Mutating a nanobody against bacterial uroporphyrin-III C-methyltransferase

The target was a bacterial uroporphyrin-III C-methyltransferase: MQIKIERIYTKPIDTDGYRILVDRLWPRGISKINAQLDQWCKEIGPSTELRKWFNHEVPKYPEFKQRYLTELNQNVTLPSFLQLVQEHLKTENVILLFGAKDEKHNQAVVLQEYIQSQS

The starting nanobody, numbered sequentially along its chain, was: QVQLQESGGGLVQPGGSLRLSCAASGFTVDDYLMSWVRQAPGEGREWVSSIGPGGGRIWYADSVKGRFTIARDNVKNTLYLLMDSLKSDDTAVYYCAKVETGPGGSFEHYWGQGTQVTVSS

The two are predicted to dock like this:
């Protein structure tokens, strides 16, 4: 089964998988009912400090990725998140959801690559 | 009812070894993701190692890979952390944690009291 990435605002909603939001803060303009999440893993998201420093600036993405990977390697939530994703991948796709407008330069992309490298 | 009691800490010289134990009651350790976490003075808690349920996967933080080994004894319902090649940077209070998924998708950690490890010459 595959790890998919989707912006939480994308329509139609992709329901072909276990839907996990990986933003630390709830995205503006969407209710929990309309998001149709299976889980909100907010603790896996980048720190508030890192998110504010990155500020969606594409030239900062390589450094953002390195700093976020460092945060993940120290994060008490990481093993729980990996266990959850790996268990669901046995029987279904997993969809990592994010709110950022840039679909190529965000924490969900970093997480997808990280999970795939753990095979 | 859930209780975790860490032991085995102490004072050790750099390069030394220790084995930490976490005796669990009120639940079966093999049924849960179990973690070791540490906290150095003035710092936040830092994840060290985890072992999944049912002989599941084992994870280590980069800072301890190759030096620490997590293990479980299901007969004694006890979690272990075998620490080799200890450095001064390993000085911390070490906590055992039971991890489970709570309502709303948050992960809940149930902590022990901790055991002090001090690496000093």
């Amino acid at each position: 089964m595959q790890i998919k990435i989707e912006r939480i605002y994308t329509k139609p909603i992709d329901t072909d998988g276990y839907r996990i939001l990986v933003d630390r803060l709830w995205p503006r303009g969407i209710s929990k009912i309309n998001a149709q999440l299976d889980q909100w893993c907010k603790e896996i998201g980048p720190s508030t400090e890192l998110r504010k420093w990155f500020n969606h600036e594409v030239p900062k993405y390589p450094e953002f990725k390195q700093r976020y990977l460092t945060e993940l390697n120290q994060n008490v939530t990481l093993p729980s998140f990996l266990q959850l994703v790996q268990e669901h991948l046995k029987t279904e796709n997993v969809i990592l959801l994010f709110g950022a407008k840039d679909e190529k330069h965000n924490q969900a992309v970093v997480l997808q690559e990280y999970i795939q490298s753990q095979s | 009812q859930v209780q975790l009691q860490e032991s085995g800490g102490g004072l050790v010289q750099p390069g030394g070894s220790l084995r930490l134990s976490c005796a669990a009651s009120g639940f079966t350790v093999d049924d849960y993701l179990m973690s070791w976490v540490r906290q150095a003075p003035g710092e936040g808690r830092e994840w060290v190692s985890s072992i999944g349920p049912g002989g599941g996967r084992i994870w280590y933080a980069d800072s301890v890979k190759g030096r620490f080994t997590i293990a479980r004894d299901n007969v004694k319902n006890t979690l272990y952390l075998l620490m080799d090649s200890l450095k001064s940077d390993d000085t911390a209070v070490y906590y055992c944690a039971k991890v489970e998924t709570g309502p709303g998708g948050s992960f809940e950690h149930y902590w022990g009291q901790g055991t002090q490890v001090t690496v000093s010459s």

All structures and binding effects described here were predicted by computation, and none was measured.

For the candidate with G to R at position 102 and G to L at position 104, predicted binding improved. In the binder's CDR3, G102 had made no steady contact and G104 had only grazed target W40. Both new residues formed backbone hydrogen bonds to target Q39, and L104 lay against target L37, D38 and Q39. Replacing two flexible glycines may have steadied the loop while leucine added contact surface, though neither mutation was isolated. This became the baseline.

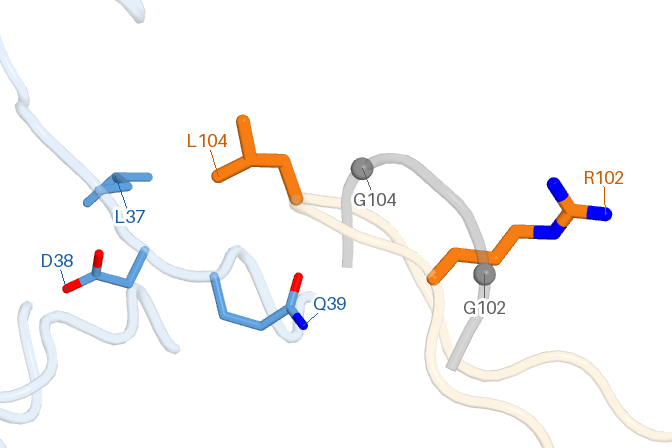
G to R at 102 and G to L at 104 by target L37, D38 and Q39, with old side chains gray, new ones orange and target residues blue. Throughout, dashed lines are the polar contacts of just the one model drawn; some don't hold up in repeat predictions, and the text doesn't count them.

Mutating R to S at position 57, V to Y at position 99 and L to Q at position 104 was expected to lower affinity. The short S57 lost arginine's hydrogen bond to target Q86, and Q104 kept none of leucine's contacts. Y99 reached target P79, but the binder shifted and traded several other contacts. The losses probably outweighed the gains, and the baseline stayed.

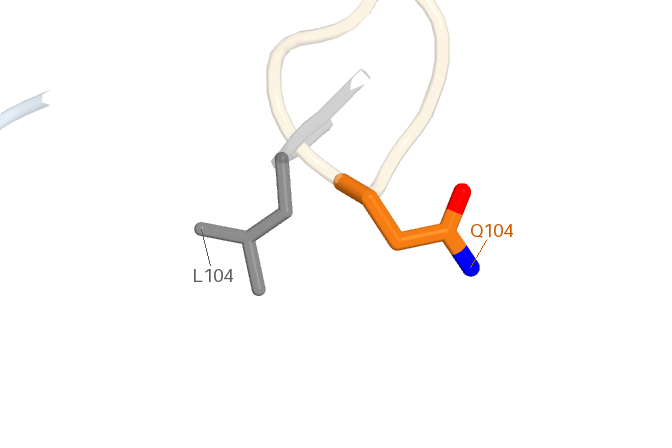
L to Q at binder position 104.

With G to N at position 52 and W to T at position 59, the candidate was predicted to be a far worse binder than the baseline and was dropped. In CDR2, W59 had rested on target L82 and Q83, while G52 had brushed Q83. No reliable pose emerged, so both the loss of the broad tryptophan ring and crowding by asparagine remained possible causes.

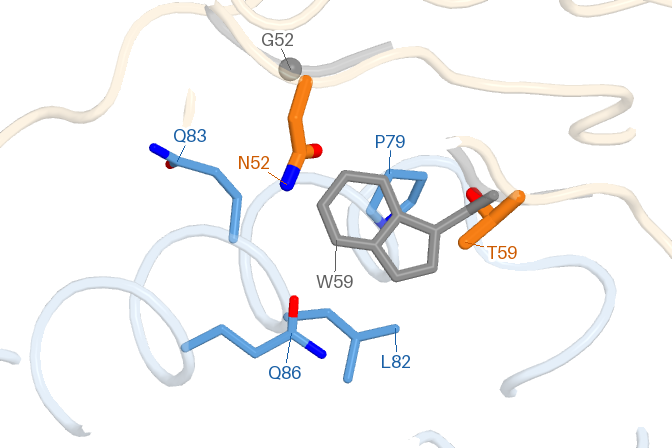
G to N at 52 and W to T at 59, with target P79, L82, Q83 and Q86.

Next came G to M at position 105, S to G at position 106 and F to G at position 107, giving a much looser binder in the prediction. The binder's G105 had made a backbone hydrogen bond to target Q39, S106 had bonded to target E43, and F107 had nestled among target C41, T77, S80, F81 and L84. The candidate could not be placed with confidence, plausibly because it lacked that ring and had a floppier loop. It was set aside.

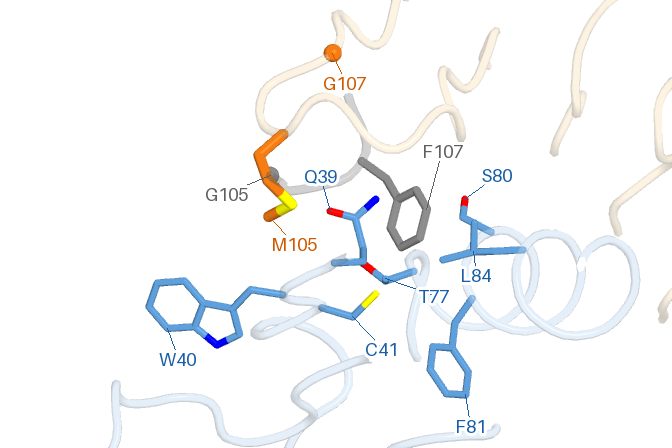
G to M at 105 and F to G at 107, with target residues including Q39, C41 and F81.

Following H to F at position 109, computed binding was enhanced. The CDR3 histidine had hydrogen-bonded to the backbone of target V76, whereas phenylalanine packed against that residue. A nonpolar ring on the valine was apparently worth more than the polar bond. F109 joined the baseline.

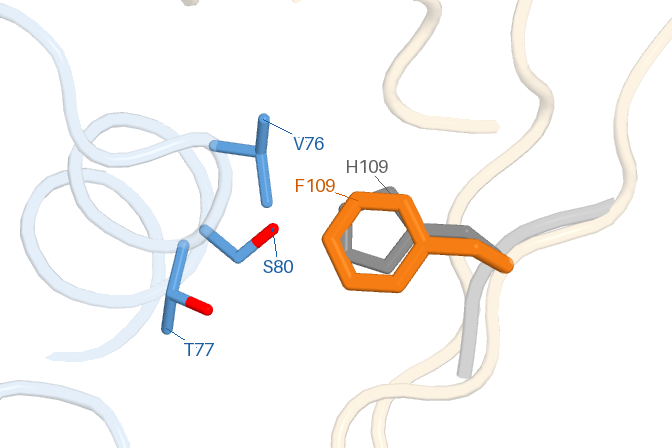
H to F at 109, with target V76, T77 and S80.

For the candidate with L to S at position 33, S to W at position 50 and G to L at position 105, predicted binding deteriorated. S33 gave up leucine's packing on target P79 and S80. W50 covered those residues and Q83 and hydrogen-bonded to S80, while L105 kept the backbone bond to target Q39. Elsewhere, binder R57 lost its packing on target Q86 and binder D62 left target N73. The added bulk seemingly did not compensate, and nothing was kept.

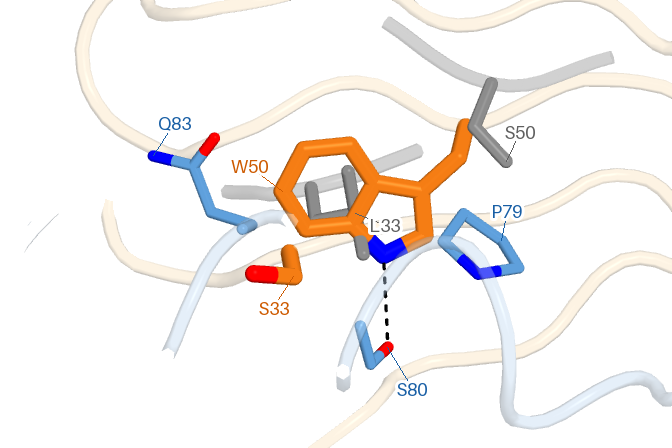
L to S at 33 and S to W at 50, with target P79, S80 and Q83.

Changing S to T at position 50 and R to K at position 57 was expected to lower affinity sharply. T50 still touched target P79, but K57 lost arginine's hydrogen bonds to target Q86 and the backbone of Q118. The backbone bond between binder W47 and target Q74 also disappeared. Lysine may have been unable to replace arginine's branched hydrogen-bonding group, or threonine's extra methyl may have displaced its neighbours. The baseline stood.

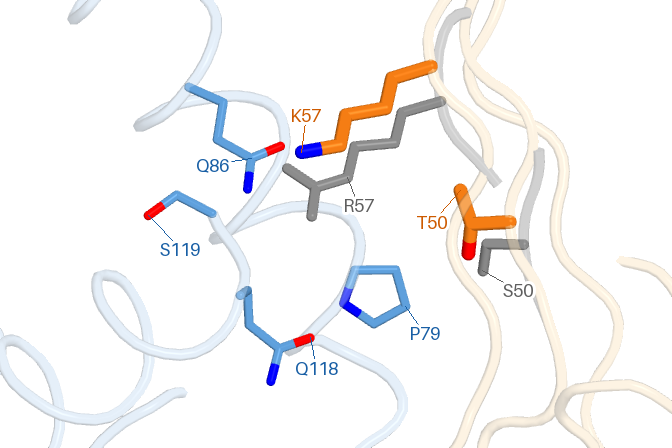
S to T at 50 and R to K at 57, with target P79, Q86 and Q118.

With F to G at position 107 alone, the candidate was modelled as a far worse binder and was discarded. Removing the ring that had contacted target C41, T77, S80 and F81 left no dependable pose, suggesting that this side chain was an anchor.

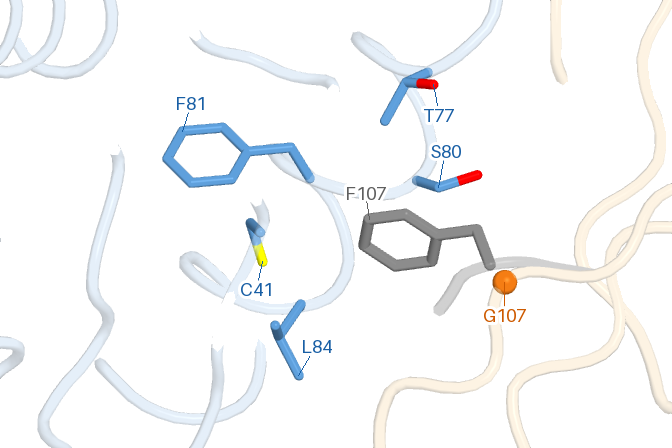
F to G at 107, with target C41, T77, S80, F81 and L84.

The next mutations were R to K at position 102 and L to N at position 104, and the result was a looser predicted binder. Both backbone bonds to target Q39 went, as did leucine's packing on target L37 and D38. Asparagine, like glutamine earlier, made no steady contact, hinting that position 104 suited a nonpolar side chain. Neither mutation was retained.

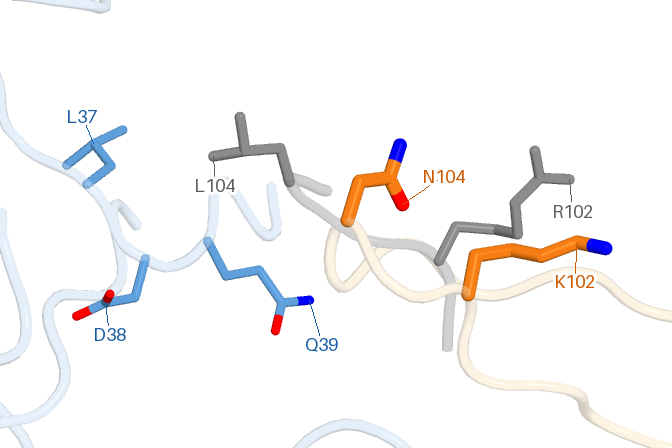
R to K at 102 and L to N at 104, with target L37, D38 and Q39.

Following F to Y at position 109, predicted binding was essentially unaltered. Tyrosine kept the ring on target V76 and added a hydrogen bond to target S80, which perhaps only repaid the cost of taking its hydroxyl out of water. The baseline kept F109.

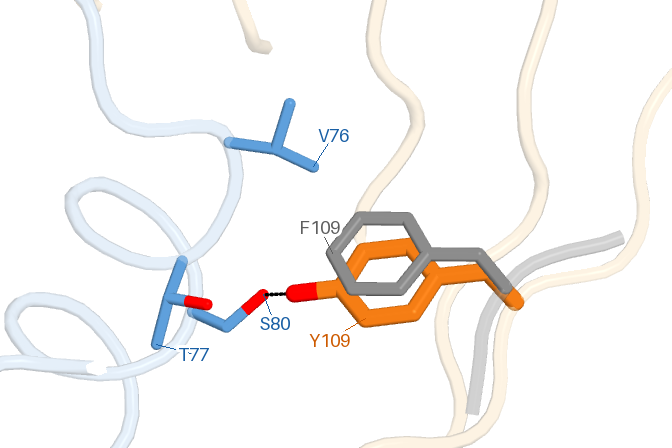
F to Y at 109, with target V76, T77 and S80.

For the candidate with F to G at position 109, computed binding deteriorated greatly. Glycine had no side chain to lay against target V76, and the complex became uncertain. Together with the tyrosine result, this pointed to the ring as the useful feature, although added backbone flexibility could also have hurt. F109 stayed.

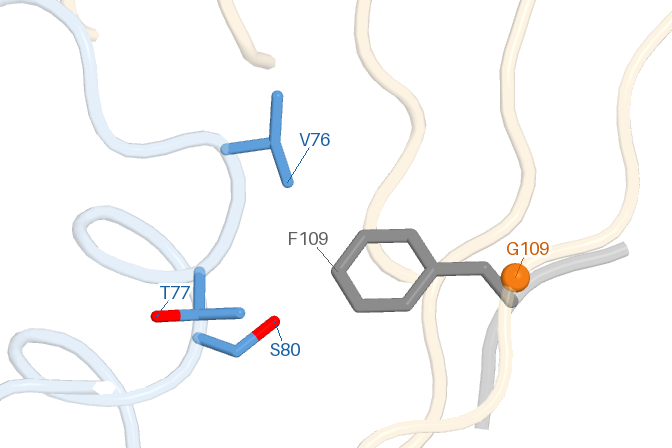
F to G at 109, with target V76, T77 and S80.

Mutating L to I at position 33, G to N at position 56 and R to S at position 57 was expected to reduce affinity severely. Binder L33 had lain on target P79 and S80, R57 had bonded to target Q86 and Q118, and G56 had lacked a steady partner. With no trustworthy pose the cause was unclear, though losing arginine again coincided with a decline. The baseline was unchanged.

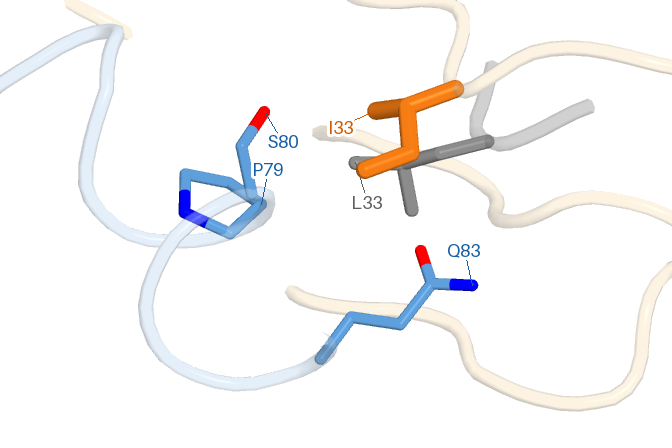
L to I at 33, with target P79, S80 and Q83.

With W to P at position 59 and P to G at position 103, the candidate was a worse predicted binder and was not kept. W59 had covered target L82 and Q83, whereas proline only skimmed target L82 and Q118, and nearby binder R57 lost its hold on target Q86. Position 103 grazed target Q39 either way, but binder R102 lost its backbone bond there. Each mutation may therefore have disturbed a neighbour.

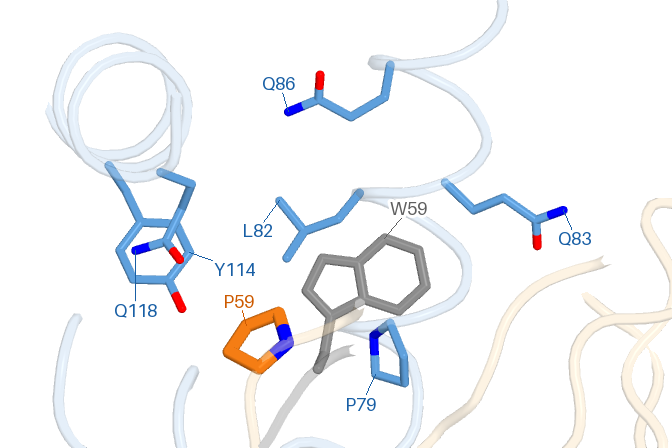
W to P at 59, with target residues including L82, Q83, Q86 and Q118.

F to Y at position 107 was evaluated next and gave a much looser modelled binder, with no well-defined pose. The only addition was a hydroxyl, so the space among target C41, T77, S80 and F81 was probably too tight or too nonpolar to accept it. F107 stayed.

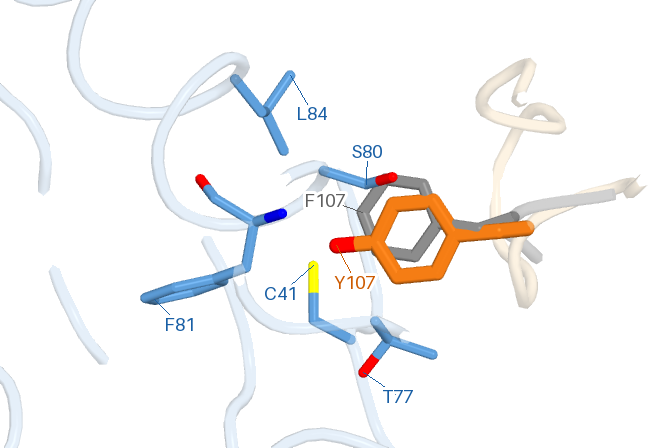
F to Y at 107, with target C41, T77, S80, F81 and L84.

Following Y to H at position 32, L to N at position 104 and F to W at position 107, predicted binding was greatly reduced. Binder Y32 had made no steady contact, but L104 had engaged target L37 to Q39 and F107 had sat against target F81 and its neighbours. Tryptophan may have been too large, although the other mutations and an unreliable pose left this unresolved. The candidate was dropped.

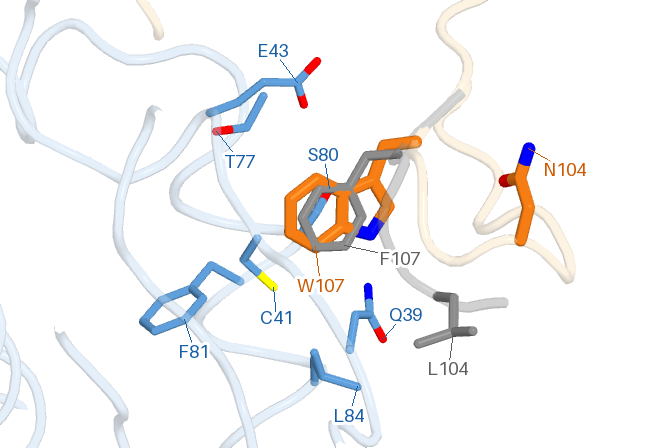
L to N at 104 and F to W at 107, with target residues including Q39, C41 and F81.

For the candidate with G to D at position 56, T to H at position 101 and R to H at position 102, predicted binding improved. Where threonine had only brushed target Q39, H101 hydrogen-bonded to it and packed on target L84, perhaps making up for the Q39 bond lost at position 102. Binder R57 gained a salt bridge with target E87. Against this, D56 sat near the like charge of E87, and R57 near that of target K90. No single mutation could be credited, and all three were carried forward.

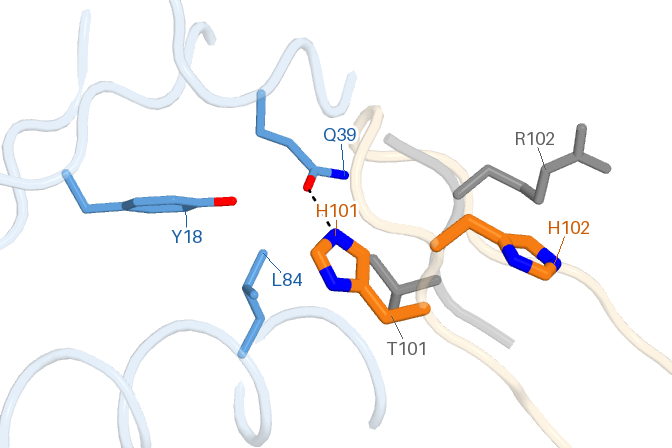
T to H at 101 and R to H at 102, with target Y18, Q39 and L84.

That candidate was the best overall and was predicted to bind far better than the start, from which it differed by D56, H101, H102, L104 and F109: QVQLQESGGGLVQPGGSLRLSCAASGFTVDDYLMSWVRQAPGEGREWVSSIGPGGDRIWYADSVKGRFTIARDNVKNTLYLLMDSLKSDDTAVYYCAKVEHHPLGSFEFYWGQGTQVTVSS

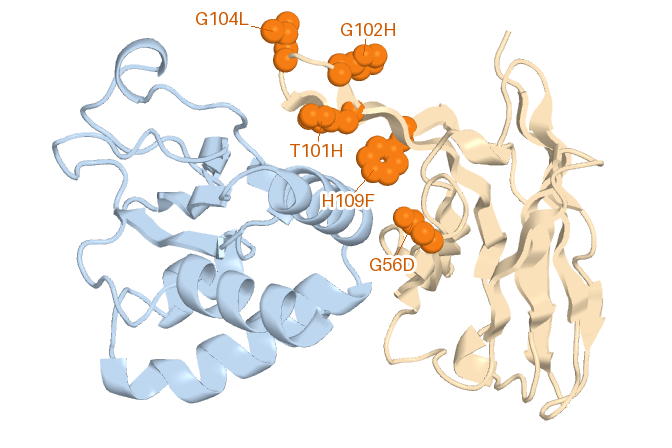
The whole final complex, with the target pale blue, the binder pale orange and side chains differing from the start as orange spheres.

Overall, the predictions favored a binder that covered the target's largely helical stretch from N73 to E87 with nonpolar and aromatic side chains. The clearest preferences were phenylalanine at binder position 107, against target T77, S80, F81 and L84, and phenylalanine or tyrosine at 109, against target V76. Binder L33, W47, S50 and W59 surrounded target P79, with framework V37 also on V76.

On weaker evidence from combined mutations, they favored arginine at 57 for target Q86 and E87, tryptophan at 59, and CDR3 hydrogen bonds to target Q39, finally supplied by H101 and G105. Leucine at 104 fared better than the polar amides, although it was not among the final design's steady contacts. The predictions argued against glycine at 107 or 109, tyrosine and probably tryptophan at 107, and smaller replacements for binder L33, R57 or W59.